The target is olivetolic acid cyclase from Cannabis sativa.

Target sequence: MAVKHLIVLKFKDEITEAQKEEFFKTYVNLVNIIPAMKDVYWGKDVTQKNKEEGYTHIVEVTFESVETIQDYIIHPAHVGFGDVYRSFWEKLLIFDYTPRK

Starting binder sequence: EKYYTAEEARKIFKEDLKKYSKEGWKIVEKNKELTKKLFKFIRYYVLLQIKLEEKPKERGNEDYYTFEELREFRKKARKLYEDFLEEVKKQ

In silico complex, binder last:
Amino acid sequence: MAVKHLIVLKFKDEITEAQKEEFFKTYVNLVNIIPAMKDVYWGKDVTQKNKEEGYTHIVEVTFESVETIQDYIIHPAHVGFGDVYRSFWEKLLIFDYTPRK
Amino acid sequence: EKYYTAEEARKIFKEDLKKYSKEGWKIVEKNKELTKKLFKFIRYYVLLQIKLEEKPKERGNEDYYTFEELREFRKKARKLYEDFLEEVKKQ
Repeated sequence: MAVKHLIVLKFKDEITEAQKEEFFKTYVNLVNIIPAMKDVYWGKDVTQKNKEEGYTHIVEVTFESVETIQDYIIHPAHVGFGDVYRSFWEKLLIFDYTPRK
Repeated sequence: EKYYTAEEARKIFKEDLKKYSKEGWKIVEKNKELTKKLFKFIRYYVLLQIKLEEKPKERGNEDYYTFEELREFRKKARKLYEDFLEEVKKQ
């Protein structure tokens, strides 16, 4: 069963729009290196119903299973991304779930 | 009159980076230090793309890139990749 890996994030106040663009373009490109990643989508919160919480952006990644998420986590390209970009975010909220209708 | 629409250009940027990333990964797979060099190239490619994407905005129109703008970008991107390859060879 496919699993969705959701990352809801708030960038630190000093991070510019160009830096956010850099962040997401670089993250999305990981699908070309990390076989476990099937699809990646991201976006900015358009309704802002939770703006007091501070989260502004979301990433959604599709994996074939929970096990393949572990392959992604330990992949050197994912680790390398984290080494460069972990200083950009103030906080993250992560969910892994199997979509239901 | 030769133009790339923004959509056509984004496809080119994406496909070229995909090709470089897959080729570079074959070279550096499992080596942590070389993976850092590949990621440096990817970051610089992305920064170059972001800079190019300012051109349509400066014209007040985000709909197109000139043929020359794309050619210059692709030439600079190839140079960045060649620099990455040189860094790998120094290992």

All structures and binding effects described here are computed predictions, and none should be taken as an experimental finding.

Round 1. Does the K11E variant outperform the working design, which for now is the starting binder?

Prediction: No, they perform about alike. Position 11, in the binder's first helix, makes no lasting contact with the target as either Lys or Glu, which probably explains why reversing its charge matters so little. Lys11 stays.

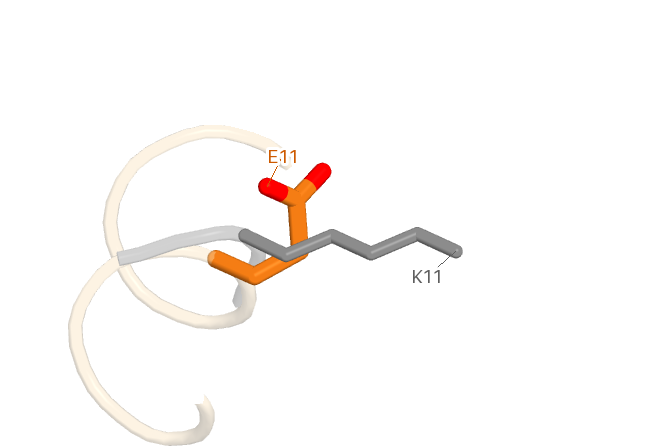
K11E has no target residue near enough to draw; close-ups show old side chains in gray, new ones in orange and target residues in blue. The close-ups each come from a single predicted structure, whose polar contacts are dashed; the discussion ignores those that don't recur across predictions.

Round 2. Does F39Q+I42V make the binder stick better to the target?

Prediction: No, binding becomes far worse, and the variant cannot be placed reliably on the target. In the working design, Phe39 of the second helix rests against the target's Thr26, Gly80, Phe81, Val84 and Tyr85, while Ile42 only grazes the surface. Putting polar Gln on that largely hydrophobic patch is the likelier culprit, though the pair cannot be separated. Neither is kept.

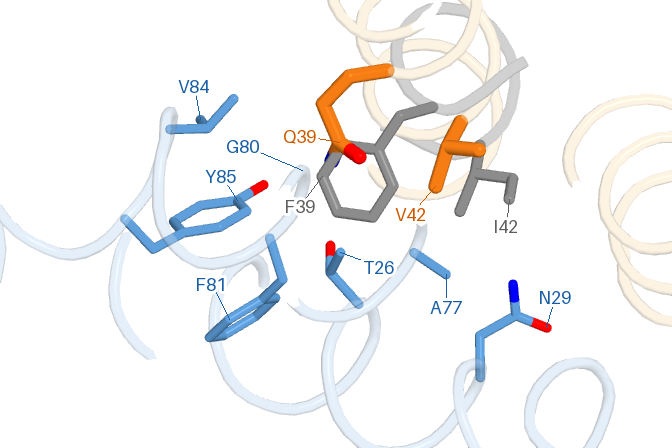
F39Q+I42V, with target residues including Asn29, Phe81, Val84 and Tyr85.

Round 3. If I50Y were the only difference from the working design, would binding remain the same?

Prediction: No, it would fall sharply. Ile50, further along the second helix, lies against the target's Glu21, Glu22 and Lys25, whose side chains offer nonpolar stems beneath their charged tips. Tyr50 touches Ala18 and Glu21 but loses Glu22 and Lys25, suggesting that the ring is too bulky to settle in the same place. Ile50 stays.

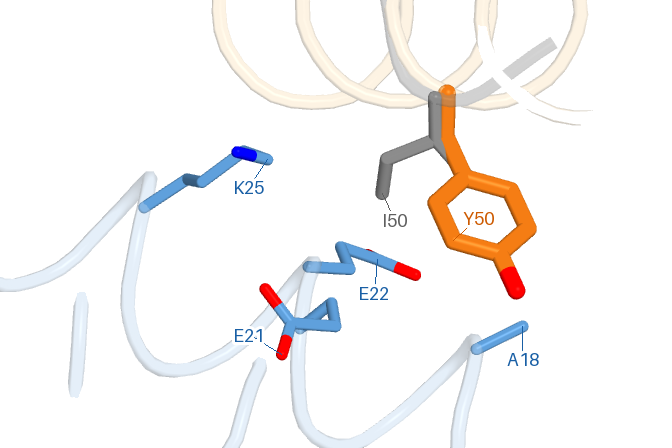
I50Y, with the target's Ala18, Glu21, Glu22 and Lys25.

Round 4. Does K18S+F39K reduce binding to the target?

Prediction: Yes, severely, and no dependable binding arrangement emerges. The pair shortens the binder's Lys18, which leaned on the target's Asn32, and replaces Phe39 with a charged residue. Burying a charge is costly, so position 39 is again a suspect, although Ser18 may share the blame. Both are dropped.

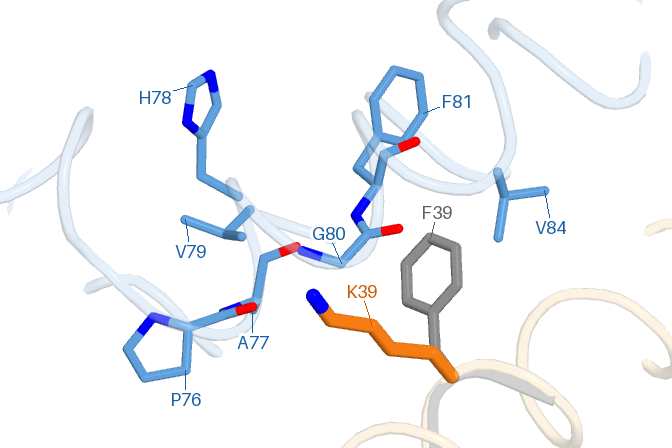
F39K, with the variant laid onto the earlier design's pose near the target's Ala77, Gly80, Phe81 and Val84.

Round 5. How does I42P+L47S affect the thermodynamic favourability of binding?

Prediction: It goes down steeply, leaving the binder's placement uncertain. Ile42 brushed the target's Thr26, Asn29 and Ile33, and Leu47 lay against its Glu22. Proline interrupts helical hydrogen bonding and could distort the second helix, while Ser offers less surface than Leu. Either could contribute, and neither is carried forward.

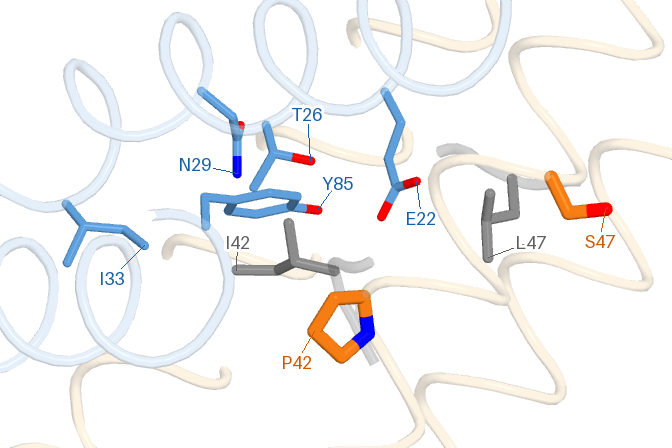
I42P+L47S, laid onto the earlier design's pose near the target's Glu22, Thr26, Asn29 and Ile33.

Round 6. How does R43K+I50R alter the way the binder recognises the target?

Prediction: Recognition becomes much worse. The binder's Arg43 formed a salt bridge with the target's Glu22 and touched Val84; Lys43 merely touches Glu22. Arg50 reaches Ala18 and forms a salt bridge with Glu21, but gives up Glu22 and Lys25. The binder's Leu47 also loses Glu22, while its Trp25 gains Ala77. The new contacts apparently cannot repay the losses, so the pair is dropped.

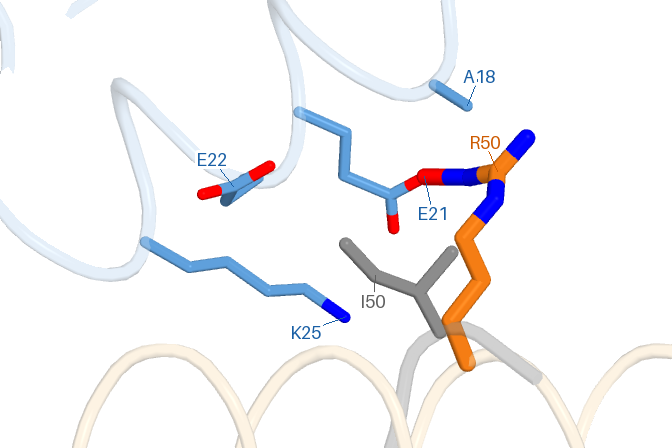
I50R, with the target's Ala18, Glu21, Glu22 and Lys25.

Round 7. Does the V46E variant outperform the working design at binding?

Prediction: No, it falls far short, with no trustworthy fit to the target. The binder's Val46 nestles against the target's Glu22 and Lys25. Glu might seem a good partner for that lysine, but it also brings a longer side chain and a negative charge next to Glu22. Crowding and repulsion are both plausible, and Val46 stays.

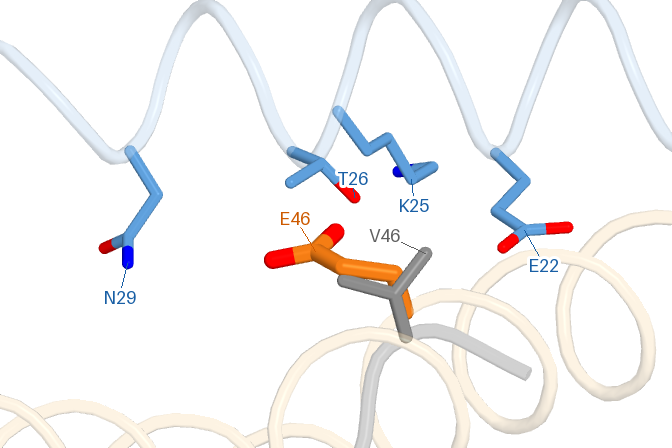
V46E, with the target's Glu22, Lys25, Thr26 and Asn29.

Round 8. Does K30G+I50V help the binder hold on to the target?

Prediction: Yes, binding improves. Val50 keeps the target's Glu21 and Glu22 and exchanges Lys25 for Ala18. The binder's Glu53 is no longer close to the like-charged Glu21, though its Trp25 loses Pro76. Binder position 30 sits in a loop, with no lasting target contact as Lys or Gly. A smaller residue at 50 may seat better, or Gly may ease the turn between helices. Both enter the working design.

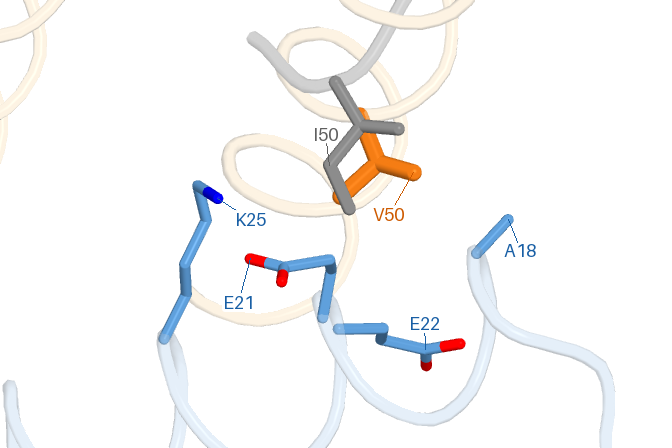
I50V, with the target's Ala18, Glu21, Glu22 and Lys25.

Round 9. With I42E as the only change, would binding remain the same?

Prediction: No, it would drop greatly, and the model finds no convincing complex. The binder's Ile42 only skims the target's Asn29 and Ile33, so lost contacts explain little. Glu may leave a charge poorly hydrated between the proteins, or disturb the binder's own packing. Ile42 stays.

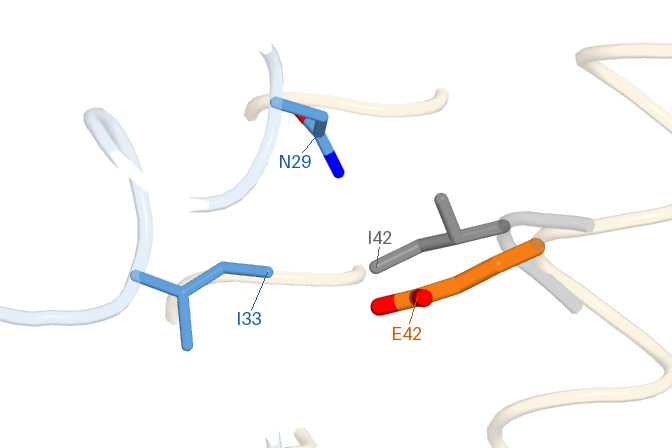
I42E, with the target's Asn29 and Ile33.

Round 10. Does K22G+E53F weaken binding to the target?

Prediction: Yes, by a wide margin. The binder's Lys22 touched the target's Asn32, and its Glu53 made a salt bridge with Lys25. Neither replacement keeps a lasting contact, and Val50 loses Glu22. Gly may also loosen the first helix, so the salt bridge cannot be singled out. The pair is discarded.

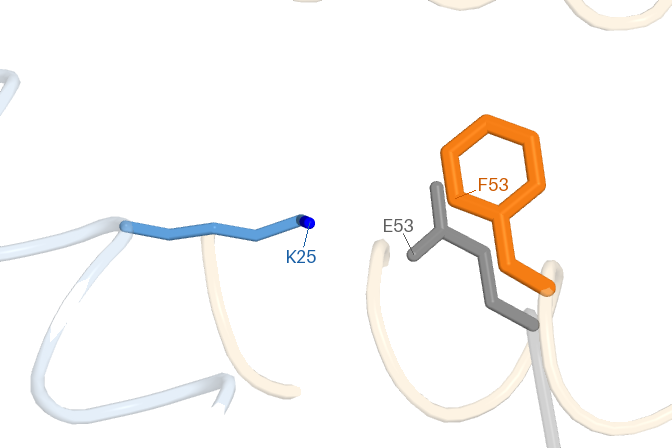
E53F, with the target's Lys25.

Round 11. What does I42V+R43H do to the thermodynamic favourability of binding?

Prediction: It goes down. His43 hydrogen-bonds to the target's Glu22 and Tyr85, replacing Arg43's salt bridge to Glu22 and contact with Val84. Val42 settles against Asn29, and the binder's Leu38 gains Ile33. As in round 6, losing Arg43 accompanies a setback, hinting that its charge and reach matter, though neither round isolates it. Neither substitution is kept.

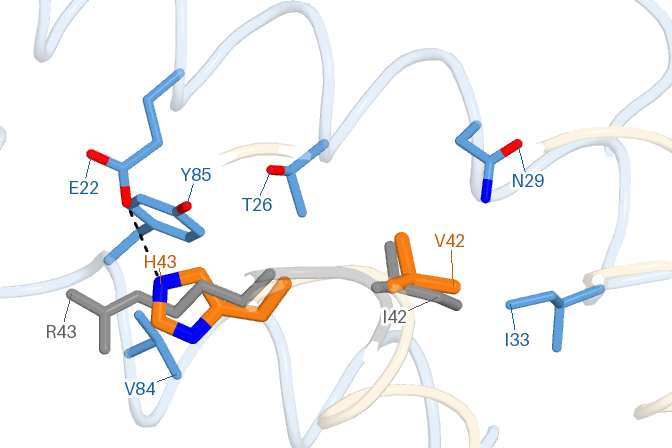
I42V+R43H, with target residues including Glu22, Asn29, Val84 and Tyr85.

Round 12. How does T35I change the binder's recognition of the target?

Prediction: Recognition improves. Thr35, early in the second helix, rested on the target's Pro76 and Ala77, whereas Ile35 only grazes Pro76. The gains appear elsewhere: the binder's Trp25 now meets Pro76 and Ala77, and its Lys22 hydrogen-bonds to the backbone of Asn32. Meanwhile, Phe39 loses Thr26 and Val84, and Val50 loses Glu22. The more hydrophobic Ile may help by shifting how the binder sits. It joins the working design.

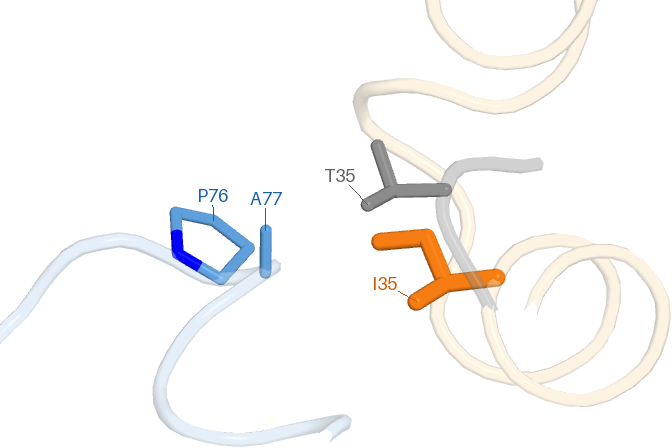
T35I, with the target's Pro76 and Ala77.

Round 13. Does the V46L variant bind better than the working design?

Prediction: No, it does far worse and has no reliable position on the target. Leu is hydrophobic like Val, but longer and differently branched. Together with round 7, this suggests that the space against the target's Glu22 and Lys25 has little room to spare. Val46 stays.

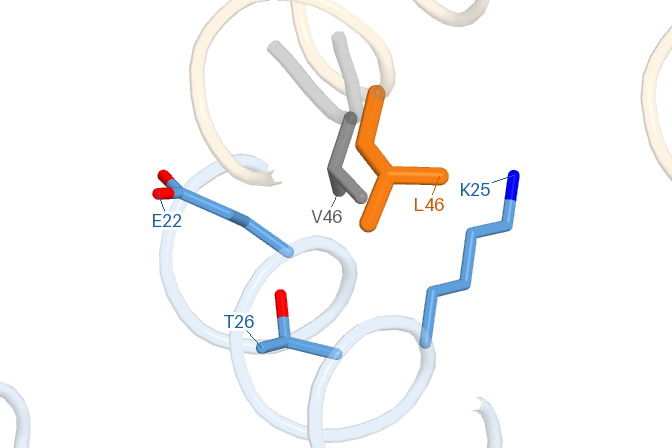
V46L, with the target's Glu22, Lys25 and Thr26.

Round 14. Does Q49R give the binder a firmer grip on the target?

Prediction: No, binding stays roughly where it was. The binder's Gln49 lies against the target's Lys25, and Arg49 keeps that contact while bringing like charges together. Perhaps the flexible tips have enough access to water to soften the repulsion. Gln49 is retained.

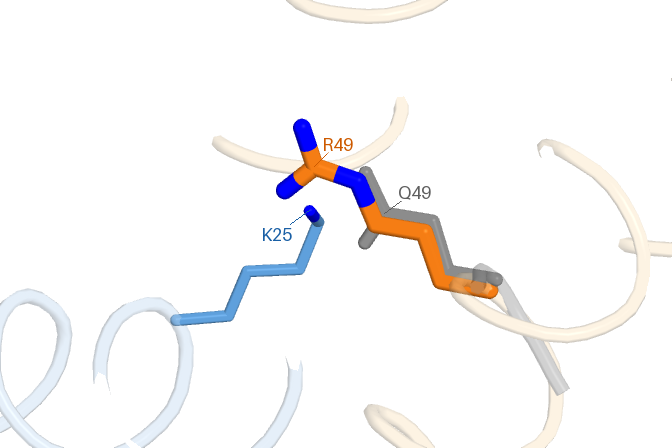
Q49R, with the target's Lys25.

Round 15. If L38F+F39M were the only difference from the working design, would binding remain the same?

Prediction: No, it would increase. The binder's Leu38 had no lasting target contact, but Phe38 reaches Ile33. Met39 keeps Phe39's contacts with the target's Ala77, Gly80 and Phe81 while losing Leu30, and the binder's Ile35 settles onto Pro76. Unlike Gln or Lys, Met keeps position 39 nonpolar, and its flexibility may accommodate the new ring next door. The credit belongs to the pair, and both are carried forward.

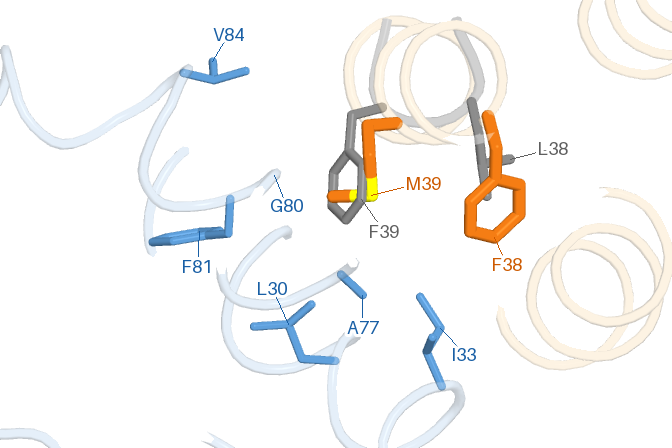
L38F+F39M, with target residues including Ile33, Ala77, Gly80 and Phe81.

Round 16. Does N31S+L47K reduce binding to the target?

Prediction: No, binding roughly holds. The binder's loop position 31 has no lasting target contact before or after. Lys47 lies against the target's Glu22 as Leu47 did, without forming a salt bridge, so its nonpolar stem may be doing the same job. The working design is unchanged.

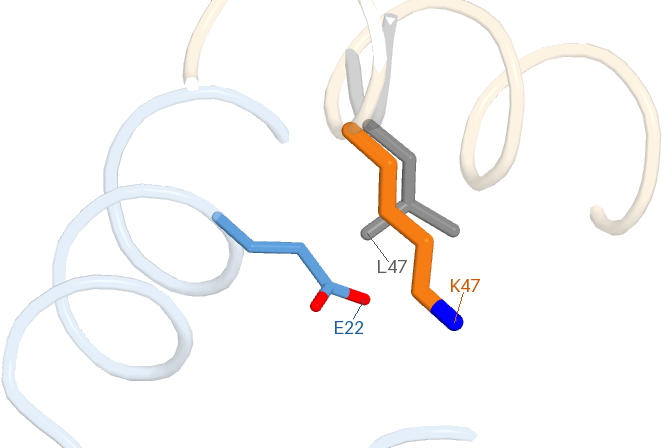
L47K, with the target's Glu22.

The best design is the one from round 15, carrying K30G+T35I+L38F+F39M+I50V. It is predicted to bind far better than the starting binder, with a confidently modelled interface.

Final binder sequence: EKYYTAEEARKIFKEDLKKYSKEGWKIVEGNKELIKKFMKFIRYYVLLQVKLEEKPKERGNEDYYTFEELREFRKKARKLYEDFLEEVKKQ

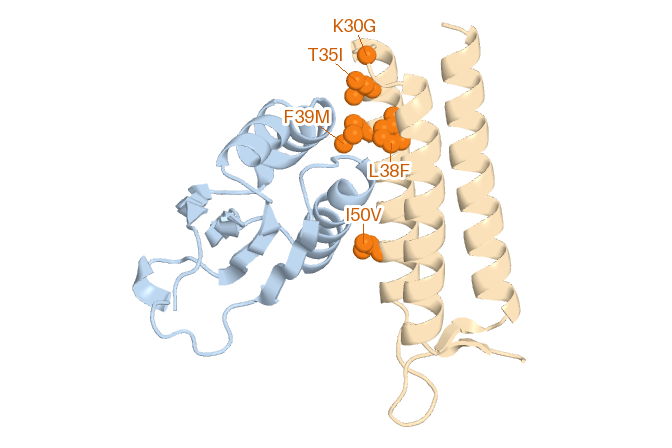
The final complex, with the target in pale blue, the binder in pale orange and side chains that differ from the start as orange spheres.

So what does this target want? The predictions favor hydrophobic coverage of its Ile33, Pro76, Ala77, Gly80 and Phe81, supplied by the binder's Trp25, Ile35, Phe38 and Met39. Alongside, the binder's Leu17, Lys18 and Ser21 meet the target's Asn29 and Asn32, with Ser21 hydrogen-bonding to Asn29, though these positions were never tested alone.

Along the target's charged stretch of Glu21, Glu22 and Lys25, the predictions favor compact nonpolar residues, Val46 and Val50, flanked by salt bridges from Arg43 to Glu22 and from Glu53 to Lys25. Binder positions 47 and 49 appear more forgiving. The models argue against polar or charged residues at 39, Glu or Pro at 42, longer side chains at 46 and bulky ones at 50, although some of that evidence comes from paired substitutions. Even on this charged surface, a close fit appears to count for more than an added charge.